# An antibody Fv against an NrtR winged helix domain

The target is an NrtR DNA-binding winged helix domain-containing protein from Iodobacter, possibly just one domain of it. The site combines a helical face bearing charged and polar side chains with two strands joined by a glycine-rich turn.

Target sequence: MMPIFCLPERFTIAQLKSVTEAIIEKPVQRKSLMHRIEVSSIFNISDEKISSGGRLAQLYSLKPGADLMNFERNLSS

Starting Fv: VH: QVQLQESGGDLVKPGGSLRLSCAASGFTFSSYYMNWVRQAPGKGLEWLSSISEDGSYINYADSVKGRFTISRDNAKNSLYLQMNSLRAEDTAVYYCARPRGPEPGDDEFEYWGQGTLVTVSS VL: QSALTQPPSASGSPGQSVTISCTGTSSDILVYFTVSWYQQHPGKAPKLMIYENSERPSGVPDRFSGSKSGNTASLTVSGLQAEDEADYFCSSSPDNTGYVFGGGTKLTVL

Here is the predicted structure of the unmutated complex.
């Protein structure tokens, strides 16, 4: 269960942030990540939401063949 | 300028009921999820419940599900906690709390009231 | 039983650095979910010090820093001052469990 770079099939922004920070070993601001997701072509936005804390949170997934490592490499300044 | 003020804490007997209120000011109350968190004397913090902006989504901790009911009145900028079937372990200071912001992911509790003490004792 | 474990106490002398740990009782809870930290002085409401693992709210001095590695998060208080004496709680928002808090660490400034 502990490949440090393993995302669930569907994930929240918080999960993506945590996994991305573990991979690139740098902090990532959530707002920057959300902007990058909005302009990126590698994510699907699910119709489903999940409880995260006490709040509903949007779920995302990677498109087939998505290059997550390239996306995460491009998050650094 | 954001202010939250709890009220309604009292001494009640086991099995009793109590309704807490939280008056909010200094922000657009109807744009925010609101939360109840408690702290037993000398103990840690325990999240109890959250309610969405319009009340359409509500979540409870297992420890209070079925006994406590969260509600809100956006016209009165007020949050409520109806507590039924109270037990000695419900003795705590009860806080209302607001997240950092109105958006998903702004979930951390940046603003808290002063708390109101509920004591459940024979 | 808390889903997050903290040492019950920590201490340091003025000017030193102190690190408080927070570990998920499940091996992957903090791998996937962000951590926040709250400071609480006696008789007062908690104050948010760190959110999203390492971010500081406006007004929190940069001598408070947060980090996370694997299933363990850390709060470091550098340049320790008398007013830093307080209880510190970590928190996270795992899916389908609501918000969880660690048991708290009492920081004493010697």
């Amino acid at each position: 269960m502990m490949p440090i770079f393993c995302l669930p099939e569907r994930f929240t922004i918080a999960q993506l942030k945590s996994v991305t920070e573990a991979i690139i070993e740098k902090p990532v601001q959530r707002k920057s990540l959300m902007h990058r997701i909005e302009v990126s072509s590698i994510f699907n936005i699910s119709d489903e939401k999940i409880s995260s804390g006490g709040r509903l949170a949007q779920l995302y997934s990677l498109k087939p063949g998505a290059d997550l490592m390239n996306f995460e490499r491009n998050l650094s300044s | 300028q954001v202010q939250l003020q709890e009220s309604g804490g009292d001494l009640v007997k086991p099995g009793g009921s109590l309704r807490l209120s939280c008056a909010a000011s200094g922000f657009t109350f109807s744009s925010y999820y609101m939360n109840w968190v408690r702290q037993a004397p000398g103990k840690g913090l325990e999240w109890l419940s959250s309610i969405s902006e319009d009340g359409s989504y509500i979540n409870y901790a297992d420890s209070v599900k079925g006994r406590f009911t969260i509600s809100r009145d956006n016209a009165k900028n007020s949050l409520y906690l109806q507590m039924n079937s109270l037990r000695a372990e419900d003795t705590a200071v009860y806080y209302c709390a607001r997240p950092r912001g109105p958006e998903p992911g702004d979930d951390e509790f940046e603003y808290w009231g002063q708390g109101t003490l509920v004591t459940v004792s024979s | 039983q808390s889903a997050l474990t903290q040492p019950p106490s920590a201490s340091g002398s003025p000017g030193q650095s102190v690190t408080i740990s927070c570990t998920g009782t499940s091996s992957d809870i903090l791998v996937y979910f962000t951590v926040s930290w709250y400071q609480q002085h006696p008789g007062k409401a908690p104050k948010l010090m760190i959110y999203e693992n390492s971010e500081r709210p406006s007004g929190v001095p940069d001598r408070f820093s947060g980090s996370k590695s694997g299933n363990t998060a850390s709060l470091t208080v550098s340049g320790l001052q008398a007013e830093d004496e307080a209880d510190y709680f970590c928190s996270s928002s795992p899916d389908n469990t609501g918000y969880v808090f660690g048991g708290g660490t009492k920081l004493t400034v010697l």

Numbering is sequential along each chain, and residues labelled heavy or light belong to the antibody. All structures are computed rather than measured, and every effect described rests on how a structure prediction model rates the interface. Each candidate is built on, and compared with, the best design so far, called the baseline.

## 1. Light Phe33Tyr

Light Phe33, in CDR-L1, rests against target Gln15. With tyrosine here, predicted binding is essentially unchanged, and the baseline stands. A hydrogen bond to Gln15 appears, but may merely replace one to water.

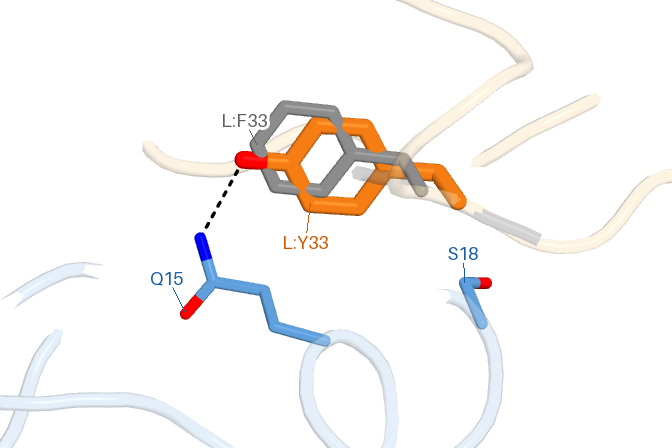
Light Phe33Tyr, with the old side chain gray, the new one orange, and target Gln15 and Ser18 blue. Only one of the repeated predictions is pictured each time, with dashes for its possible hydrogen bonds; the text follows the consensus of the predictions, so the two can differ.

## 2. Heavy Pro104Glu and light Val31Ala/Ser93Val

The backbone of heavy Pro104, in CDR-H3, hydrogen-bonds to target Arg30. Light Val31 grazes target Ser18, and light Ser93 grazes target Ser52 and Gly53. The candidate is predicted to bind about as before and is set aside. Heavy Glu104 reaches target Ala57 and Gln58, and light Val93 meets the turn, but gains and costs may cancel.

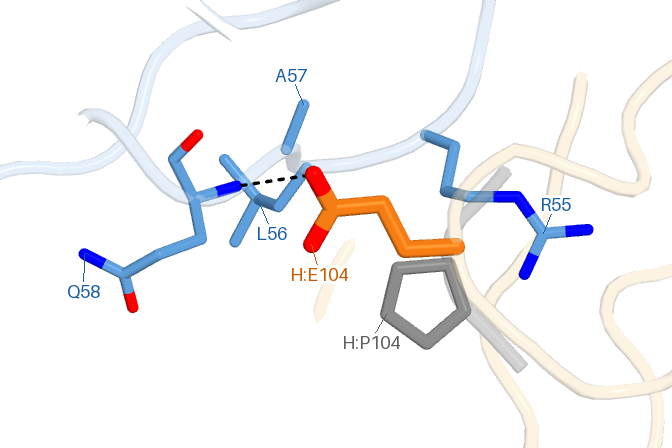
Heavy Pro104Glu beside target Arg55, Leu56, Ala57 and Gln58.

## 3. Heavy Tyr57Trp and light Ser54Tyr

Heavy Tyr57, in CDR-H2, lies against target Leu56, while light Ser54, in CDR-L2, just reaches target Pro27. Enlarging both leaves predicted binding similar, and neither is kept. The modelled complex is too uncertain to place the new rings.

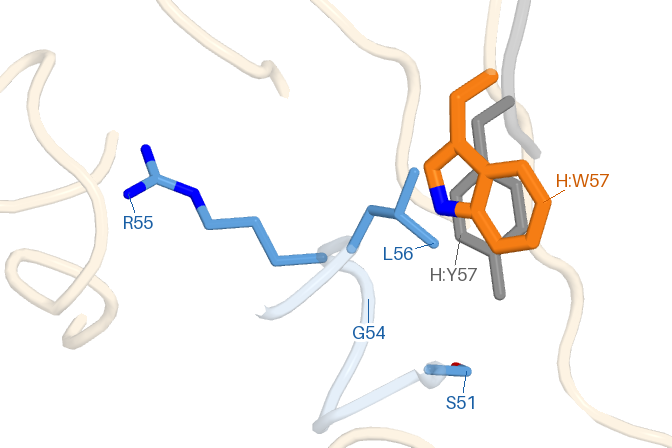
Heavy Tyr57Trp near target Ser51, Gly54, Arg55 and Leu56.

## 4. Heavy Pro104Glu

Heavy Pro104, with its backbone bond to target Arg30, is now replaced alone. The substitution is predicted to boost binding and enters the baseline. Glutamate keeps that bond, fits against target Arg55, Ala57 and Gln58, and hydrogen-bonds to the Gln58 backbone. Its reach and flexibility probably help, which suggests that the light substitutions in candidate 2 offset the benefit.

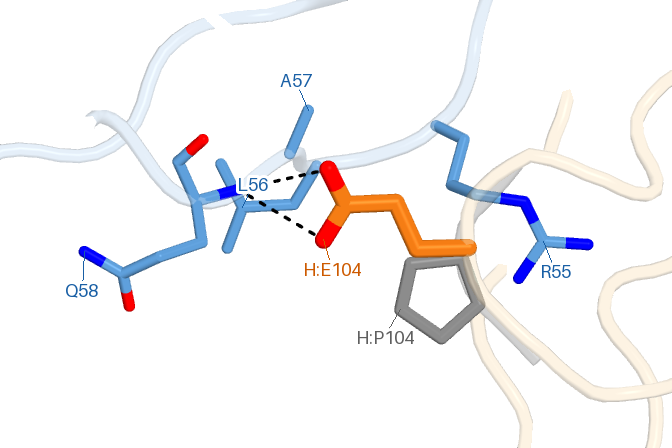
Heavy Pro104Glu alongside target Arg55 through Gln58.

## 5. Heavy Tyr57Phe/Arg100Lys/Gly105Pro

Heavy Tyr57 contacts target Arg55 and Leu56. Heavy Arg100 sits near the similarly charged target Arg30, which bonds to the backbone of heavy Gly105. Predicted binding is weaker, so the baseline holds. No reliable structure emerges; proline may restrict CDR-H3, but its effect is not isolated.

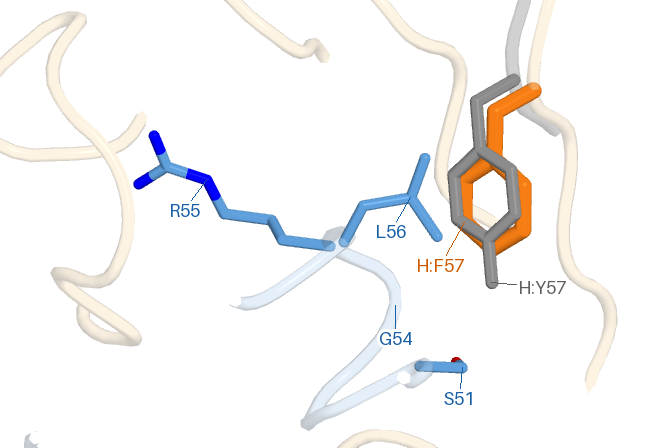
Heavy Tyr57Phe near target Gly54, Arg55 and Leu56.

## 6. Heavy Ser50Thr and light Thr34Tyr/Gly98Tyr

Heavy Ser50 touches target Gly54, light Thr34 touches target Lys17, and light Gly98 skims the target's Gly53–Gly54 turn. This candidate is predicted to bind far more weakly and is dropped. Its geometry is uncertain, though two substitutions add bulk beside the turn and could crowd it.

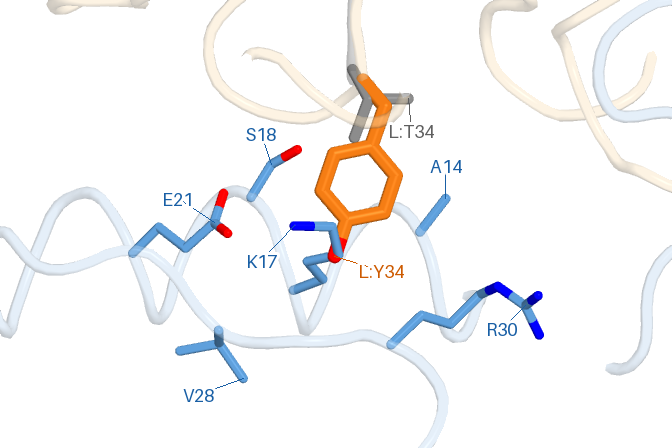
Light Thr34Tyr, overlaid on the baseline pose, near target Lys17, Ser18 and Glu21.

## 7. Light Gly98Thr

Only light Gly98, the CDR-L3 residue skimming the turn, changes here. Threonine is predicted to diminish binding sharply, and glycine stays. The new contacts cannot be assigned, but the position probably lacks room for a side chain or needs glycine's backbone angles.

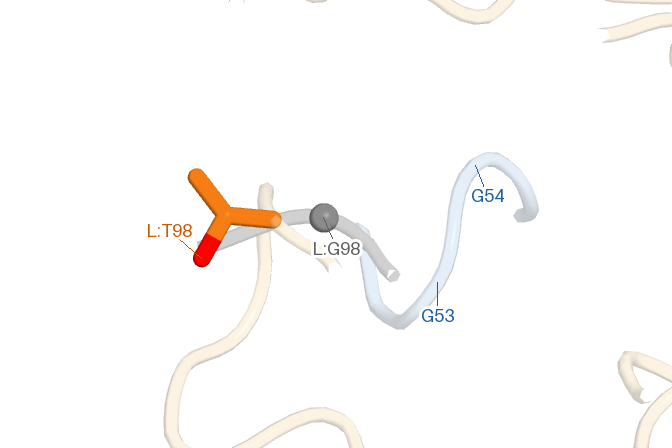
Light Gly98Thr beside target Gly53 and Gly54.

## 8. Heavy Tyr33Phe and light Ser54Thr

Heavy Tyr33, in CDR-H1, lies along target Arg55 and hydrogen-bonds to the target Leu56 backbone. Light Ser54 brushes target Pro27. The pair is predicted to bind more weakly and is discarded. Loss of the tyrosine hydroxyl is a plausible cause, with no dependable structure or single substitution to confirm it.

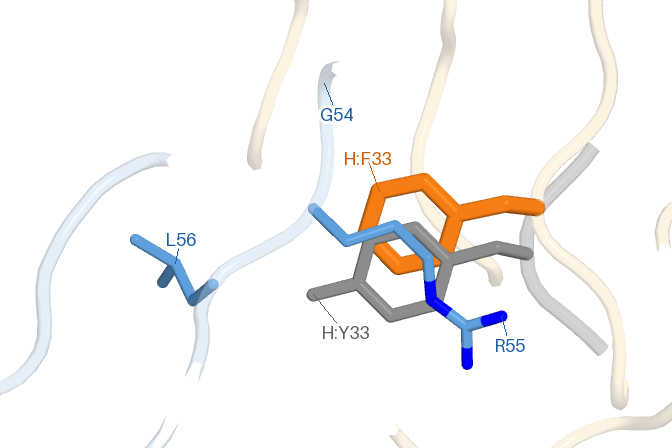
Heavy Tyr33Phe with target Gly54, Arg55 and Leu56.

## 9. Heavy Glu103Arg

Heavy Glu103 forms a salt bridge with target Lys31. Reversing its charge makes little difference to predicted binding, and glutamate remains. Arginine loses the bridge and only grazes target Arg55, while light Gly98 gains a backbone bond to target Gly53. The bridge is apparently dispensable, or its loss is compensated.

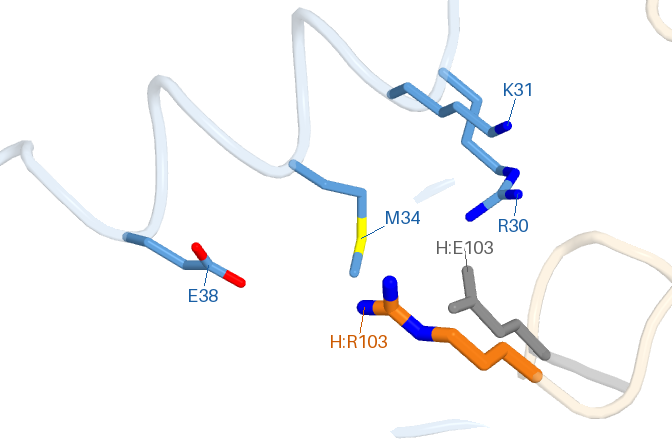
Heavy Glu103Arg near target Arg30, Lys31, Met34 and Glu38.

## 10. Light Val31Ser/Gly98Phe

In this baseline, light Val31 rests on target Phe5, and light Gly98 borders the turn. Predicted binding is much weaker, and neither substitution is retained. Although the complex cannot be placed reliably, candidate 7 suggests that losing the glycine could suffice.

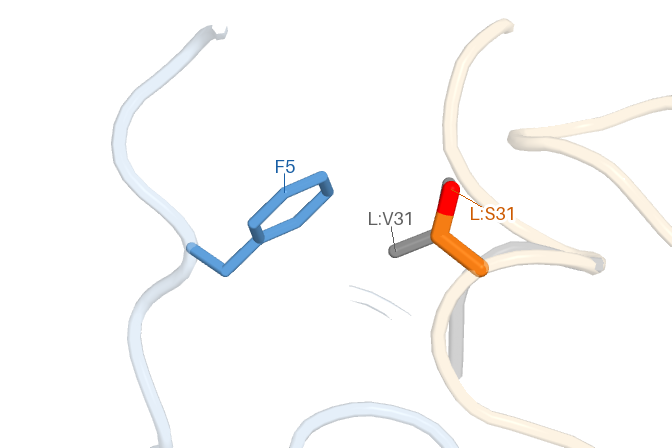
Light Val31Ser, overlaid on the baseline pose, beside target Phe5.

## 11. Light Tyr32Phe/Pro94Glu/Asp95Ile

Light Tyr32 contacts target Cys6 and Val19 and hydrogen-bonds to the Cys6 backbone. Light Pro94 shares a backbone bond with target Gly53, while light Asp95 bonds to target Gln15 and touches Ile50. Together the substitutions are predicted to diminish binding, leaving the baseline in place. The missing tyrosine hydroxyl may matter, but the structure is too doubtful to apportion the loss.

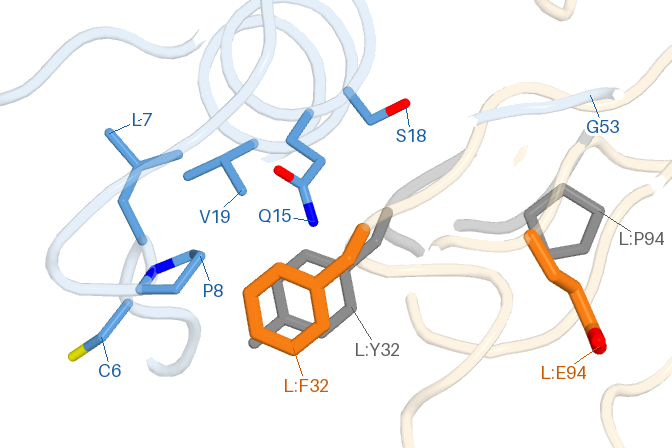
Light Tyr32Phe/Pro94Glu with target Cys6, Gln15, Val19 and Gly53.

## 12. Heavy Ser50Phe and light Tyr32Arg/Pro94Leu

Heavy Ser50 and light Pro94 both meet the turn, and light Tyr32 lies against target Cys6 and Val19. Binding is predicted to be far weaker, so the candidate is dropped. Without a trustworthy structure, crowding at target Gly54 and a charge placed against nonpolar residues both remain possible causes.

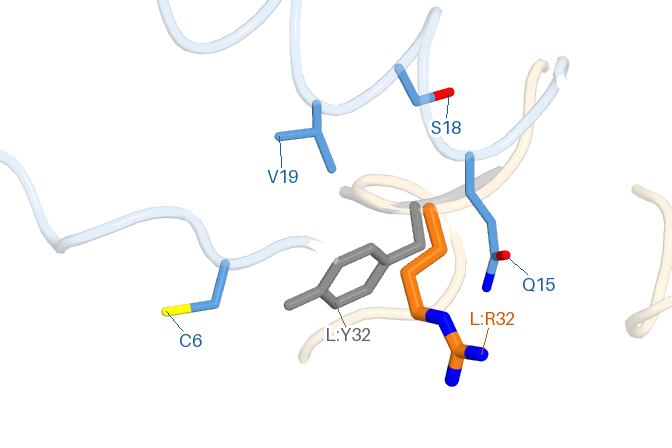
Light Tyr32Arg, overlaid on the baseline pose, near target Cys6, Gln15, Ser18 and Val19.

## 13. Light Ser93Ala/Asp95His

In CDR-L3, the light Ser93 backbone bonds to target Ser52, and light Asp95 engages target Gln15 and Ile50. The candidate is predicted to bind far more tightly and becomes the baseline.

Light Ala93 adds a backbone bond to target Gly53. Light His95 hydrogen-bonds to target Thr12 and nestles among Thr12, Gln15, Ile50 and Ser52, while light Asn96 gains bonds to target Ser51. Exchanging a carboxylate for a larger, mostly neutral side chain may seat the loop better, although neither substitution is tested alone.

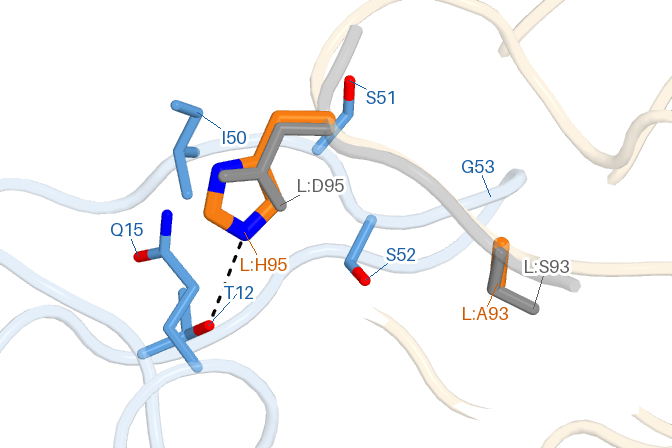
Light Ser93Ala/Asp95His with target Thr12, Gln15 and Ile50 through Gly53.

## 14. Heavy Pro99Leu and light Thr34Tyr/Pro94Lys

Heavy Pro99 has only glancing contact with target Arg55, as light Thr34 now does with target Lys17 and Ser18. Light Pro94 bonds through its backbone to target Gly53. Predicted binding is stronger, and all three substitutions are carried forward.

Light Tyr34 lies across target Lys17, Ser18 and Glu21, hydrogen-bonding to both charged residues, while heavy Leu99 and light Lys94 keep their predecessors' contacts. Better coverage of the helix may contribute, but the gain belongs to the trio. The same tyrosine in candidate 6 was probably overshadowed by the loss of light Gly98.

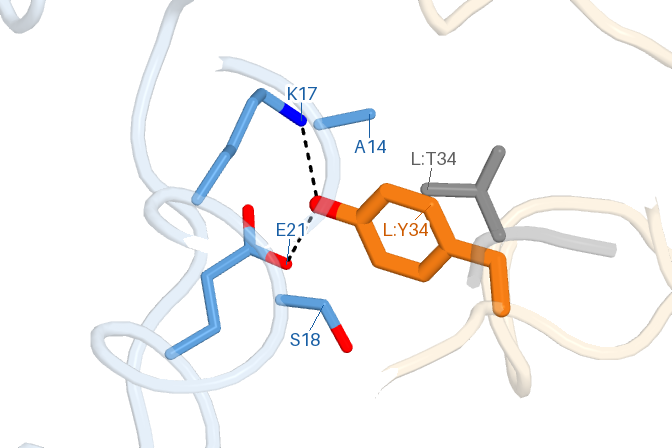
Light Thr34Tyr beside target Ala14, Lys17, Ser18 and Glu21.

## 15. Light Phe33Tyr/His95Ile

Light Phe33 touches target Gln15, and light His95 now contacts target Gln15, Ile50 and Ser52. Predicted binding holds about steady, and the baseline stays. Light Tyr33 makes only marginal contact, whereas light Ile95 preserves histidine's packing. This suggests that filling the space matters more than the imidazole itself, and that isoleucine was not the main liability in candidate 11.

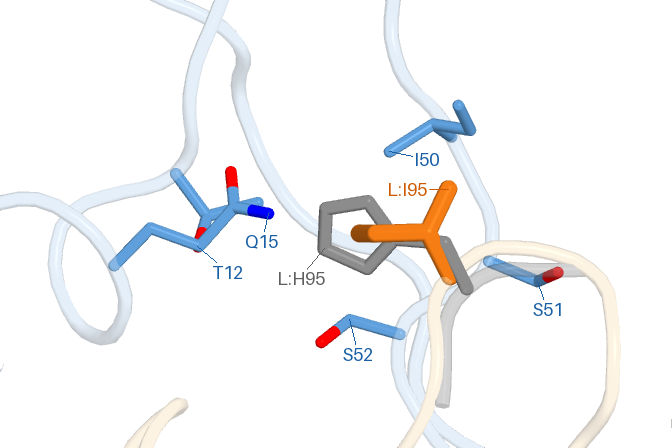
Light His95Ile with target Thr12, Gln15, Ile50 and Ser52.

## 16. Light Phe33Asn/Tyr34Asp

Light Phe33 meets target Gln15, and light Tyr34 spans target Lys17, Ser18 and Glu21. Removing both rings leaves predicted binding comparable, and the pair is not adopted. Light Asn33 scarcely reaches target Ser18. Light Asp34 forms a salt bridge with target Lys17, despite the nearby negative Glu21, so charge pairing may make up for lost packing.

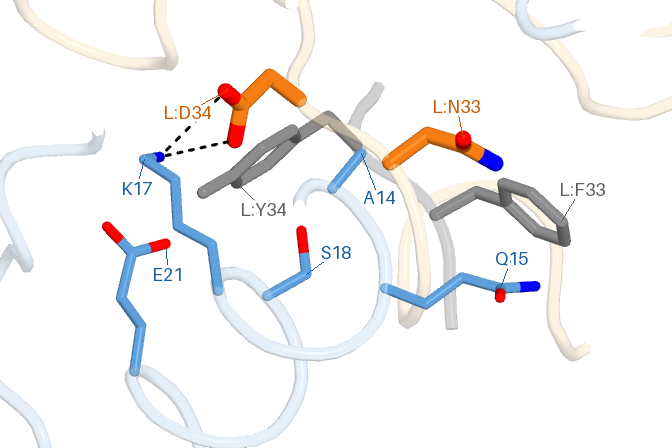
Light Phe33Asn/Tyr34Asp near target Gln15, Lys17, Ser18 and Glu21.

## The resulting design and what the target favors

Candidate 14 is the best overall, with predicted binding far stronger than at the start. It carries heavy Pro99Leu/Pro104Glu and light Thr34Tyr/Ser93Ala/Pro94Lys/Asp95His.

Final Fv: VH: QVQLQESGGDLVKPGGSLRLSCAASGFTFSSYYMNWVRQAPGKGLEWLSSISEDGSYINYADSVKGRFTISRDNAKNSLYLQMNSLRAEDTAVYYCARLRGPEEGDDEFEYWGQGTLVTVSS VL: QSALTQPPSASGSPGQSVTISCTGTSSDILVYFYVSWYQQHPGKAPKLMIYENSERPSGVPDRFSGSKSGNTASLTVSGLQAEDEADYFCSSAKHNTGYVFGGGTKLTVL

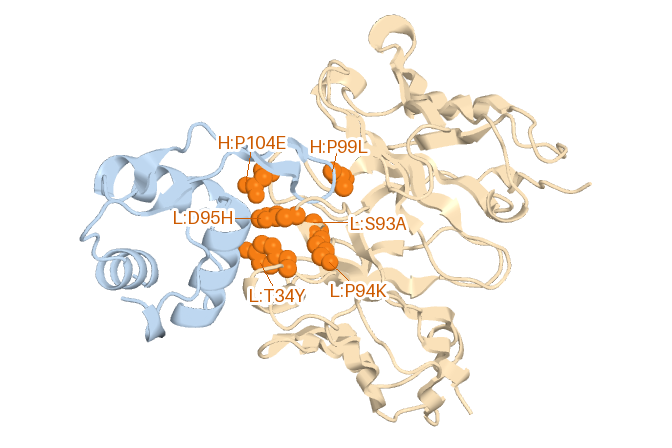
The final complex, with the target pale blue, the binder pale orange, and side chains that differ from the start as orange spheres.

The predictions favor a close fit around the target's Gly53–Gly54 turn, with glycine at light 98 and backbone hydrogen bonds from CDR-L3. Alongside light Ala93, they favor a side chain at light 95 that packs between target Gln15 and Ile50, either histidine or isoleucine.

Glutamate at heavy 104 is the one gain shown in isolation. In the final model it pairs with target Arg30 and bonds to Thr12 and the Ala14 backbone, while heavy Asp107 pairs with target Arg55. Light 34 appears to suit a partner for target Lys17, whether tyrosine or aspartate. Light 33 and heavy 103 are more permissive.

Above all, the predictions discourage replacing light Gly98. Less directly, since the evidence comes from combined substitutions, they favor keeping heavy Ser50 small and retaining heavy Tyr33 and light Tyr32, whose hydroxyls hydrogen-bond to the target's backbone.